Target, a DUF1292 domain-containing protein from Clostridiaceae (possibly just one domain of it): MKTNKLITVVNESGKKVDLELIDIVKMDGNEYVIVGPEDSNEAYAYKTVIKNGETEYLSVGQGEEFKKVLQKYNQH

Starting nanobody (VHH): QVQLVESGGGLVQAGGSLRLSCAASGLTISSYNMGWFRQAPGKEREFVAAIYSDGFTVYADSVKGRFTISRDNSKNTQYLQMNSLKPEDTAVYYCAANSGIFRRNGRYVDYWGQGTQVTVSS

The site on the target had a helical stretch carrying Lys67, Leu70, Tyr73, Asn74 and Gln75, strand residues including Glu20, Ile22 and Asp23, and a loop containing Asp39, Ser40 and Asn41. The nanobody's CDR2 and nearby framework lay against the helix, while CDR3 reached across all three regions. Numbering is sequential along each chain, so it does not follow an antibody scheme.

All the structures and binding effects here were computed, and only experiments could confirm them. Each round made one or more swaps in the template, meaning the best design up to that point, and was compared with it.

Round 1 was Tyr108→Gly in CDR3. The tyrosine lay against the target's loop from Asp39 to Asn41, hydrogen bonding to Asp39 and, through its backbone, to Asn41. Predicted affinity decreased, and the variant could not be placed reliably on the target. Glycine removes both the ring and the hydroxyl and loosens the backbone, any of which could have weakened the hold on that loop.

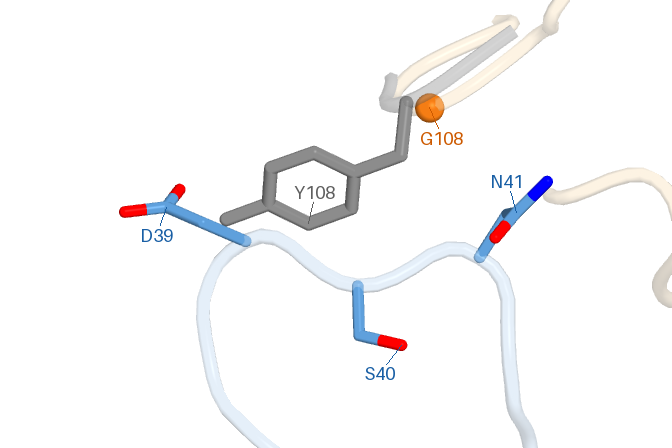
Tyr108→Gly, with the old side chain in gray, the new residue in orange and target residues Asp39, Ser40 and Asn41 in blue. Here and below, any dashes link polar atoms that lie close in one sampled model; a bond that most other predictions lack is treated as absent in the text.

Round 2 tried Tyr59→Phe in CDR2, where the tyrosine only grazed the target's Asn74 and Gln75. Predicted affinity was essentially unchanged, so the swap was not kept. Phenylalanine made the same marginal contacts, suggesting that the hydroxyl contributed little.

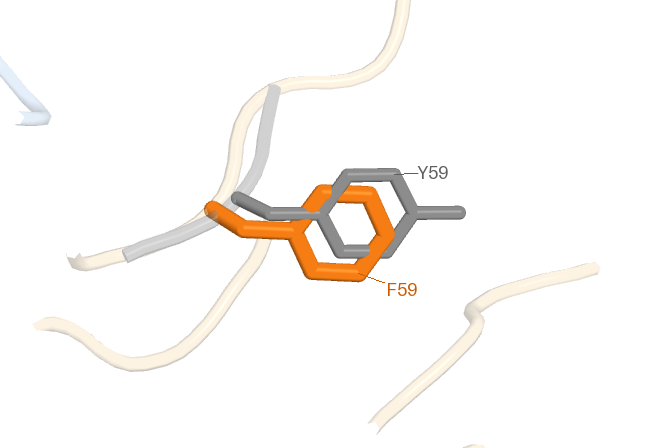
Tyr59→Phe, with no target residue near enough to be drawn.

In round 3 the swap was Tyr52→Trp, at a CDR2 position that just brushed Leu70 on the target's helix. The modelled interaction stayed about as strong, and the template was left alone. The larger indole did settle against Leu70, but that extra hydrophobic contact brought no clear benefit by itself.

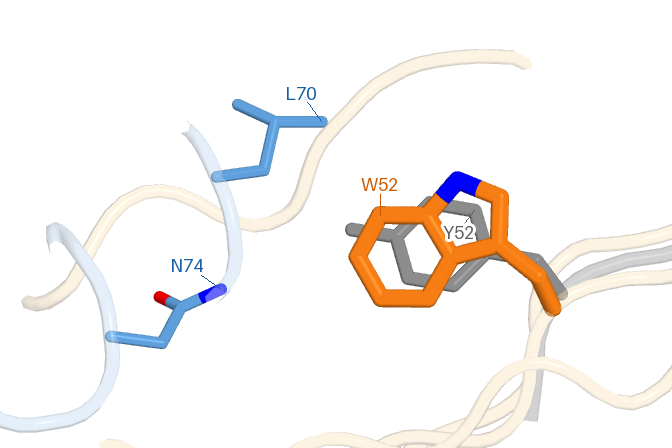
Tyr52→Trp beside the target's Leu70 and Asn74.

Round 4 changed the same tyrosine, with its faint contact to the target's Leu70, by Tyr52→Thr. Predicted affinity was far lower, and no dependable binding geometry emerged. Since the tyrosine had touched so little of the target, its ring may have been supporting the neighbouring binder loops, a job tryptophan could do and a small, branched threonine could not.

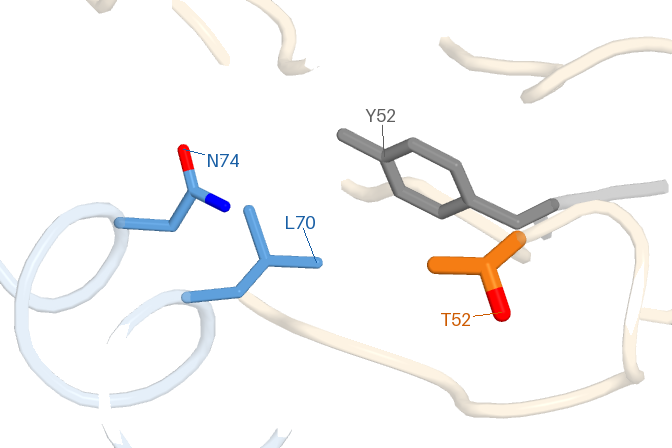
Tyr52→Thr, shown with Leu70 and Asn74 of the target.

Round 5 moved to CDR3 with Arg103→Val. This arginine formed a salt bridge with the target's Glu20, rested on Ile22 and hydrogen bonded to the backbone of Ser40. The modelled interaction got much weaker, leaving the arrangement of the complex uncertain. Valine offers hydrophobic surface, but it probably lacked the reach and charge needed to link the target's acidic strand to its loop.

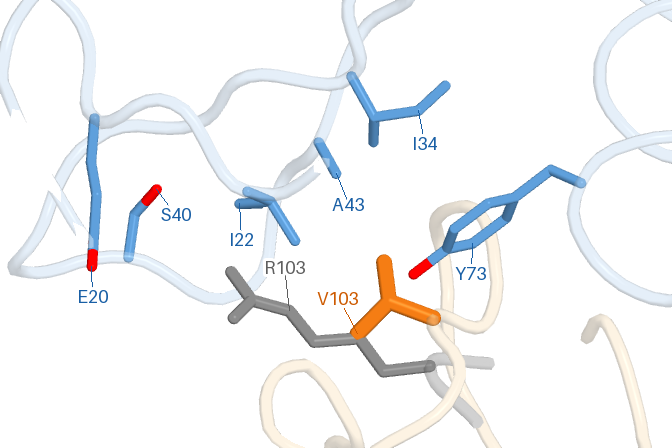
Arg103→Val among target residues including Glu20, Ile22 and Ser40.

Round 6 combined Tyr52→Leu and Tyr59→Arg. Both tyrosines sat at the edge of contact with the target's helix, the first by Leu70 and the second by Asn74 and Gln75. Predicted affinity decreased sharply, and there was no trustworthy complex to inspect. Losing the aromatic ring at 52 would fit the threonine result, but the new charge at 59 could also have been responsible, and the pair could not be separated.

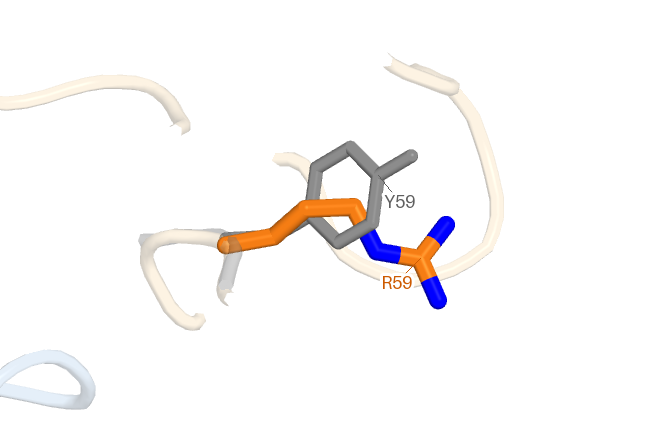
The Tyr59→Arg swap of this pair, with no target residue within drawing distance.

Round 7 paired Tyr52→Trp with Tyr59→Phe, replacing the same two lightly engaged tyrosines. Predicted affinity increased, and this design became the template. Trp52 rested against the target's Leu70, Phe59 still only skimmed Asn74 and Gln75, and the binder's framework Asp61 gained a backbone-to-backbone hydrogen bond with Gln75. Neither swap had made a clear difference alone, so the gain belonged to the combination, perhaps because together they seated this face of the nanobody better along the helix.

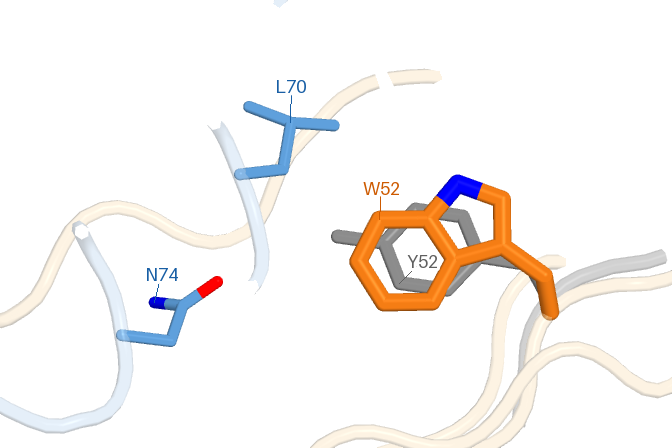
The Tyr52→Trp swap of this pair, next to the target's Leu70 and Asn74.

Round 8 was Arg104→Gly in CDR3. The arginine made a salt bridge with the target's Asp23, lay against Tyr73 and His76, and hydrogen bonded with Tyr73 through both side chain and backbone. Predicted affinity was much lower, and the variant had no well-defined position on the target. The likely cause was the loss of a side chain that tied strand to helix, possibly compounded by a more flexible CDR3.

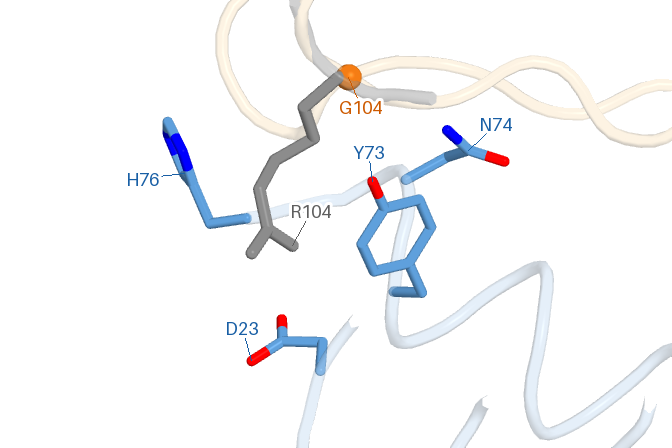
Arg104→Gly laid onto the template's pose, with target residues Asp23, Tyr73, Asn74 and His76.

Round 9 tried Ile29→Phe in CDR1, where the isoleucine had no consistent contact with the target. The modelled interaction got stronger, and the swap was carried forward. Phe29 made no lasting contact either, although the binder's Phe56 now leaned on the target's Leu70. Altered packing within the nanobody may have nudged CDR2, but the contacts offered no direct explanation.

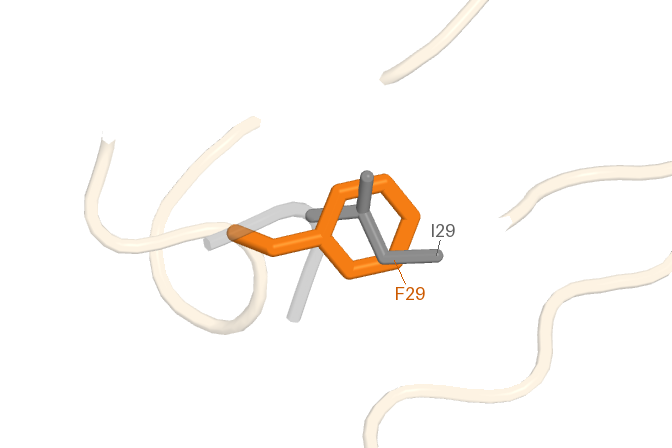
Ile29→Phe, with no target residue close enough to appear.

In round 10, Ser53→Thr changed a CDR2 residue that also lacked any persistent target contact. Predicted affinity held about level, and serine stayed in the template. Threonine did not engage the target either, so its extra methyl group was apparently tolerated without being useful.

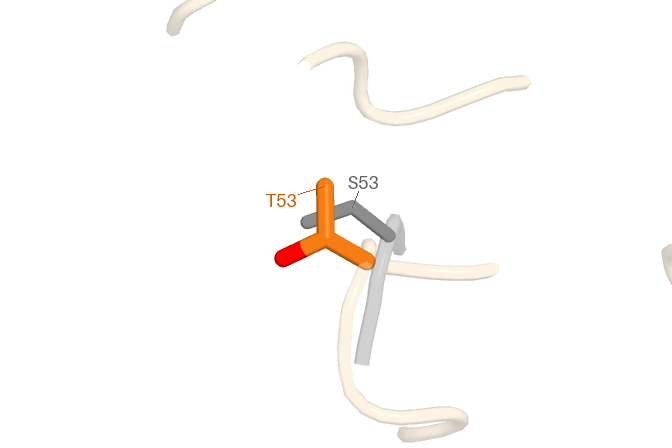
Ser53→Thr, with no target residue in range to be shown.

Round 11 was Ile101→Phe in CDR3. The isoleucine sat against the target's Ala43 and Leu70 while its backbone hydrogen bonded to that of Asn41. There was no real change in predicted affinity, and the swap was dropped. Phenylalanine kept those contacts and also reached Ile22 and Tyr73. However, backbone hydrogen bonds from the binder's Asp61, Gly100 and Phe102, to the target's Gln75, Asn41 and Asn74 respectively, disappeared. Broader hydrophobic contact seemed to have been offset by a poorer polar fit elsewhere.

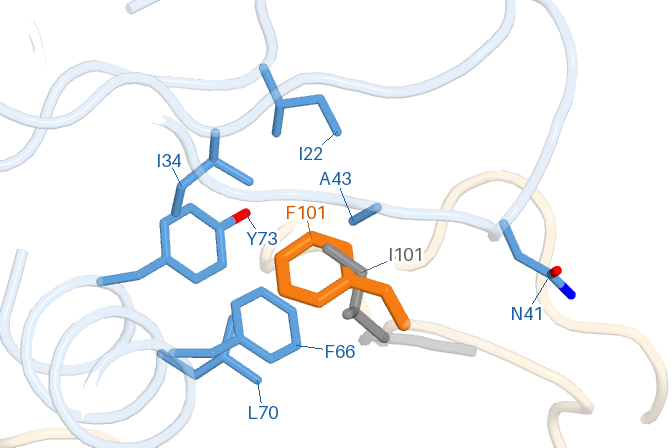
Ile101→Phe amid target residues including Ile22, Ala43, Leu70 and Tyr73.

Round 12 made the swap Ser99→Arg in CDR3, where the serine hydrogen bonded to the target's Asn41. Predicted affinity was higher, making this the new template. Arg99 itself had no stable target contact, but the binder rearranged around Asn41: Ile101 now pressed against it, Arg103 hydrogen bonded to it, and so did the backbone of Arg107. Meanwhile Gly100 lost its backbone bond to Asn41, Tyr108 no longer rested on that residue, and Trp52 eased away from the target's Leu70. The benefit was plausibly indirect, coming from a CDR3 shape that better suited the target's loop.

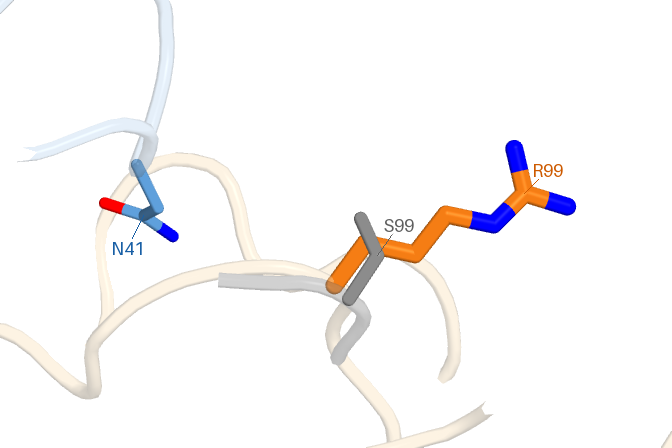
Ser99→Arg near Asn41 of the target.

Round 13 tested Phe59→Met, at the CDR2 position on the fringe of the target's Asn74 and Gln75. The modelled interaction was about as strong as before, so phenylalanine remained. Methionine was just as peripheral, and although the binder's Trp52 regained its contact with the target's Leu70, that contact again seemed to count for little.

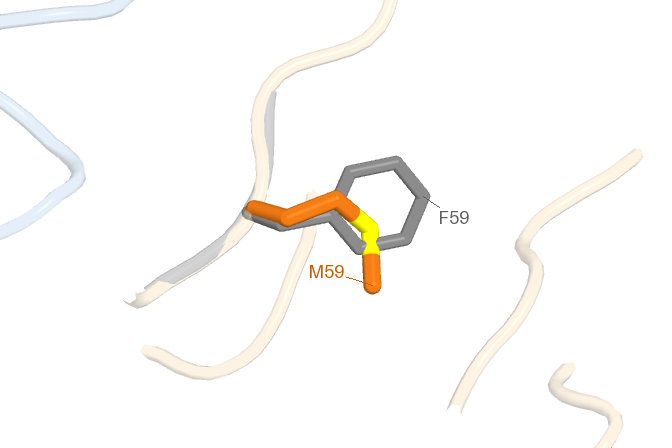
Phe59→Met, with no target residue near enough to be included.

Round 14 was Tyr108→Trp. In this template the tyrosine lay on the target's Asp39 and Ser40, hydrogen bonded to Asp39 and held Asn41 through its backbone. A large decrease in predicted affinity followed, with no reliable placement of the nanobody. Tryptophan is aromatic too, but it is bulkier and lacks the hydroxyl. Together with the glycine result, this suggested that the loop suited tyrosine's particular size and hydrogen bonding.

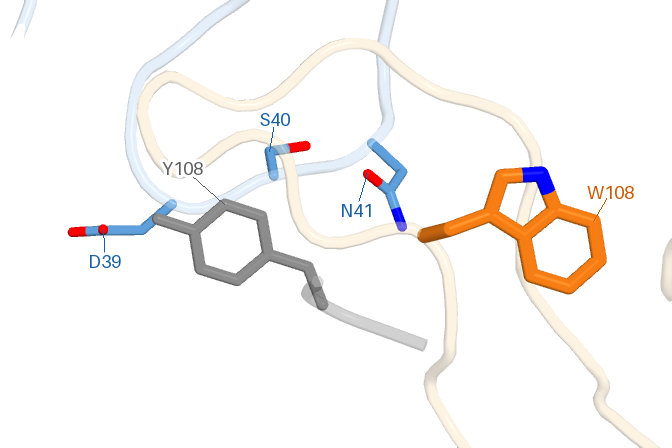
Tyr108→Trp superimposed on the template's pose, beside the target's Asp39, Ser40 and Asn41.

Round 15 tried Gly100→Leu in CDR3, where the glycine made only glancing contact with the target's Asn41. The modelled interaction became far weaker, and the binding geometry was left unresolved. Lost contacts could hardly explain that. More likely the loop had no room for a side chain there, or needed backbone angles that glycine adopts most easily.

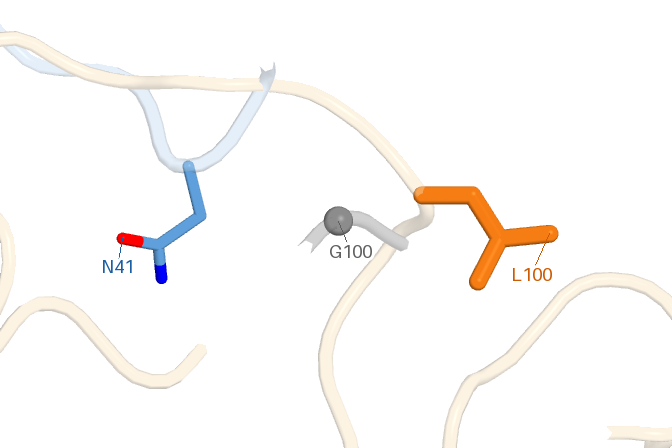
Gly100→Leu overlaid on the template's pose, with the target's Asn41.

Round 16 was Asp54→Tyr in CDR2, replacing an aspartate that formed a salt bridge with the target's Lys67. Predicted affinity came out much lower, and no convincing complex was obtained. Tyrosine removed the negative charge facing the lysine and added a large ring, so both lost attraction and crowding were plausible causes.

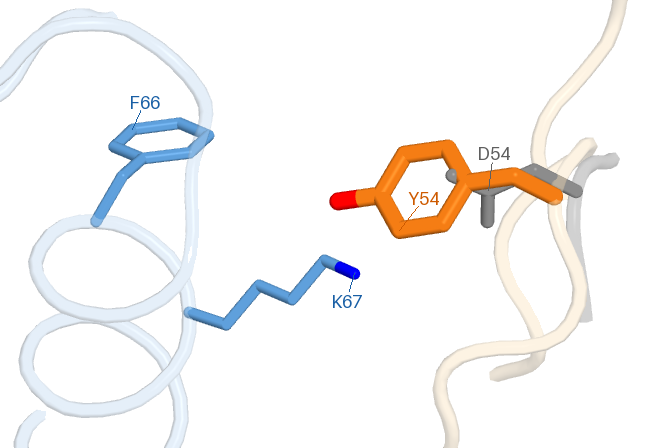
Asp54→Tyr next to the target's Phe66 and Lys67.

The best design overall was the template from round 12, which carried Ile29→Phe, Tyr52→Trp, Tyr59→Phe and Ser99→Arg. Its predicted affinity was far higher than that of the starting nanobody, and its interface was modelled with confidence.

Final sequence: QVQLVESGGGLVQAGGSLRLSCAASGLTFSSYNMGWFRQAPGKEREFVAAIWSDGFTVFADSVKGRFTISRDNSKNTQYLQMNSLKPEDTAVYYCAANRGIFRRNGRYVDYWGQGTQVTVSS

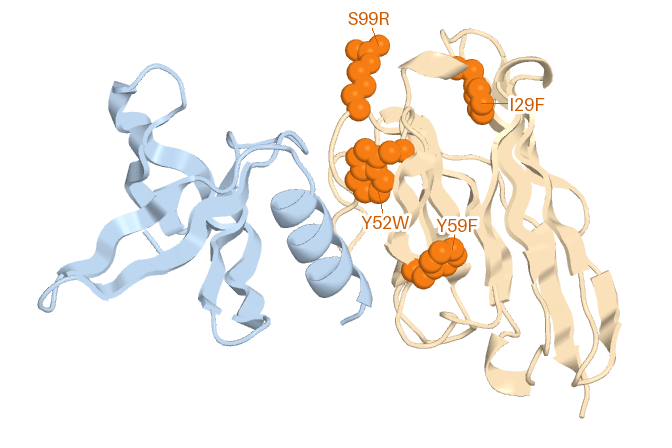
The whole final complex, with the target in pale blue, the binder in pale orange and the side chains that differ from the start as orange spheres.

For this target, the predictions favored a CDR3 with long, positive side chains facing the acidic strand: the binder's Arg103 at Glu20 and Arg104 at Asp23. They favored Tyr108 against the target's Asp39 and Ser40, with Asn98, Arg103 and the CDR3 backbone hydrogen bonding to its Asn41. Binder position 101 suited a hydrophobic residue for the patch around the target's Ile22, Ala43 and Leu70, with isoleucine and phenylalanine about equal. Along the target's helix, the favored design kept the negative Asp54 opposite Lys67, while the binder's Phe47, Phe56, Thr57, Val58 and Asp61 supplied further contacts, though these were never varied.

The predictions went against shortening either of those arginines, replacing Tyr108 with glycine or tryptophan, putting a bulky residue at Gly100, or trading the charge at Asp54 for a ring. They also appeared to favor keeping position 52 aromatic. The gains in predicted affinity came from leaving the central side chains in place and changing residues at or beyond the edge of the interface: Trp52 together with Phe59, then Phe29 and Arg99.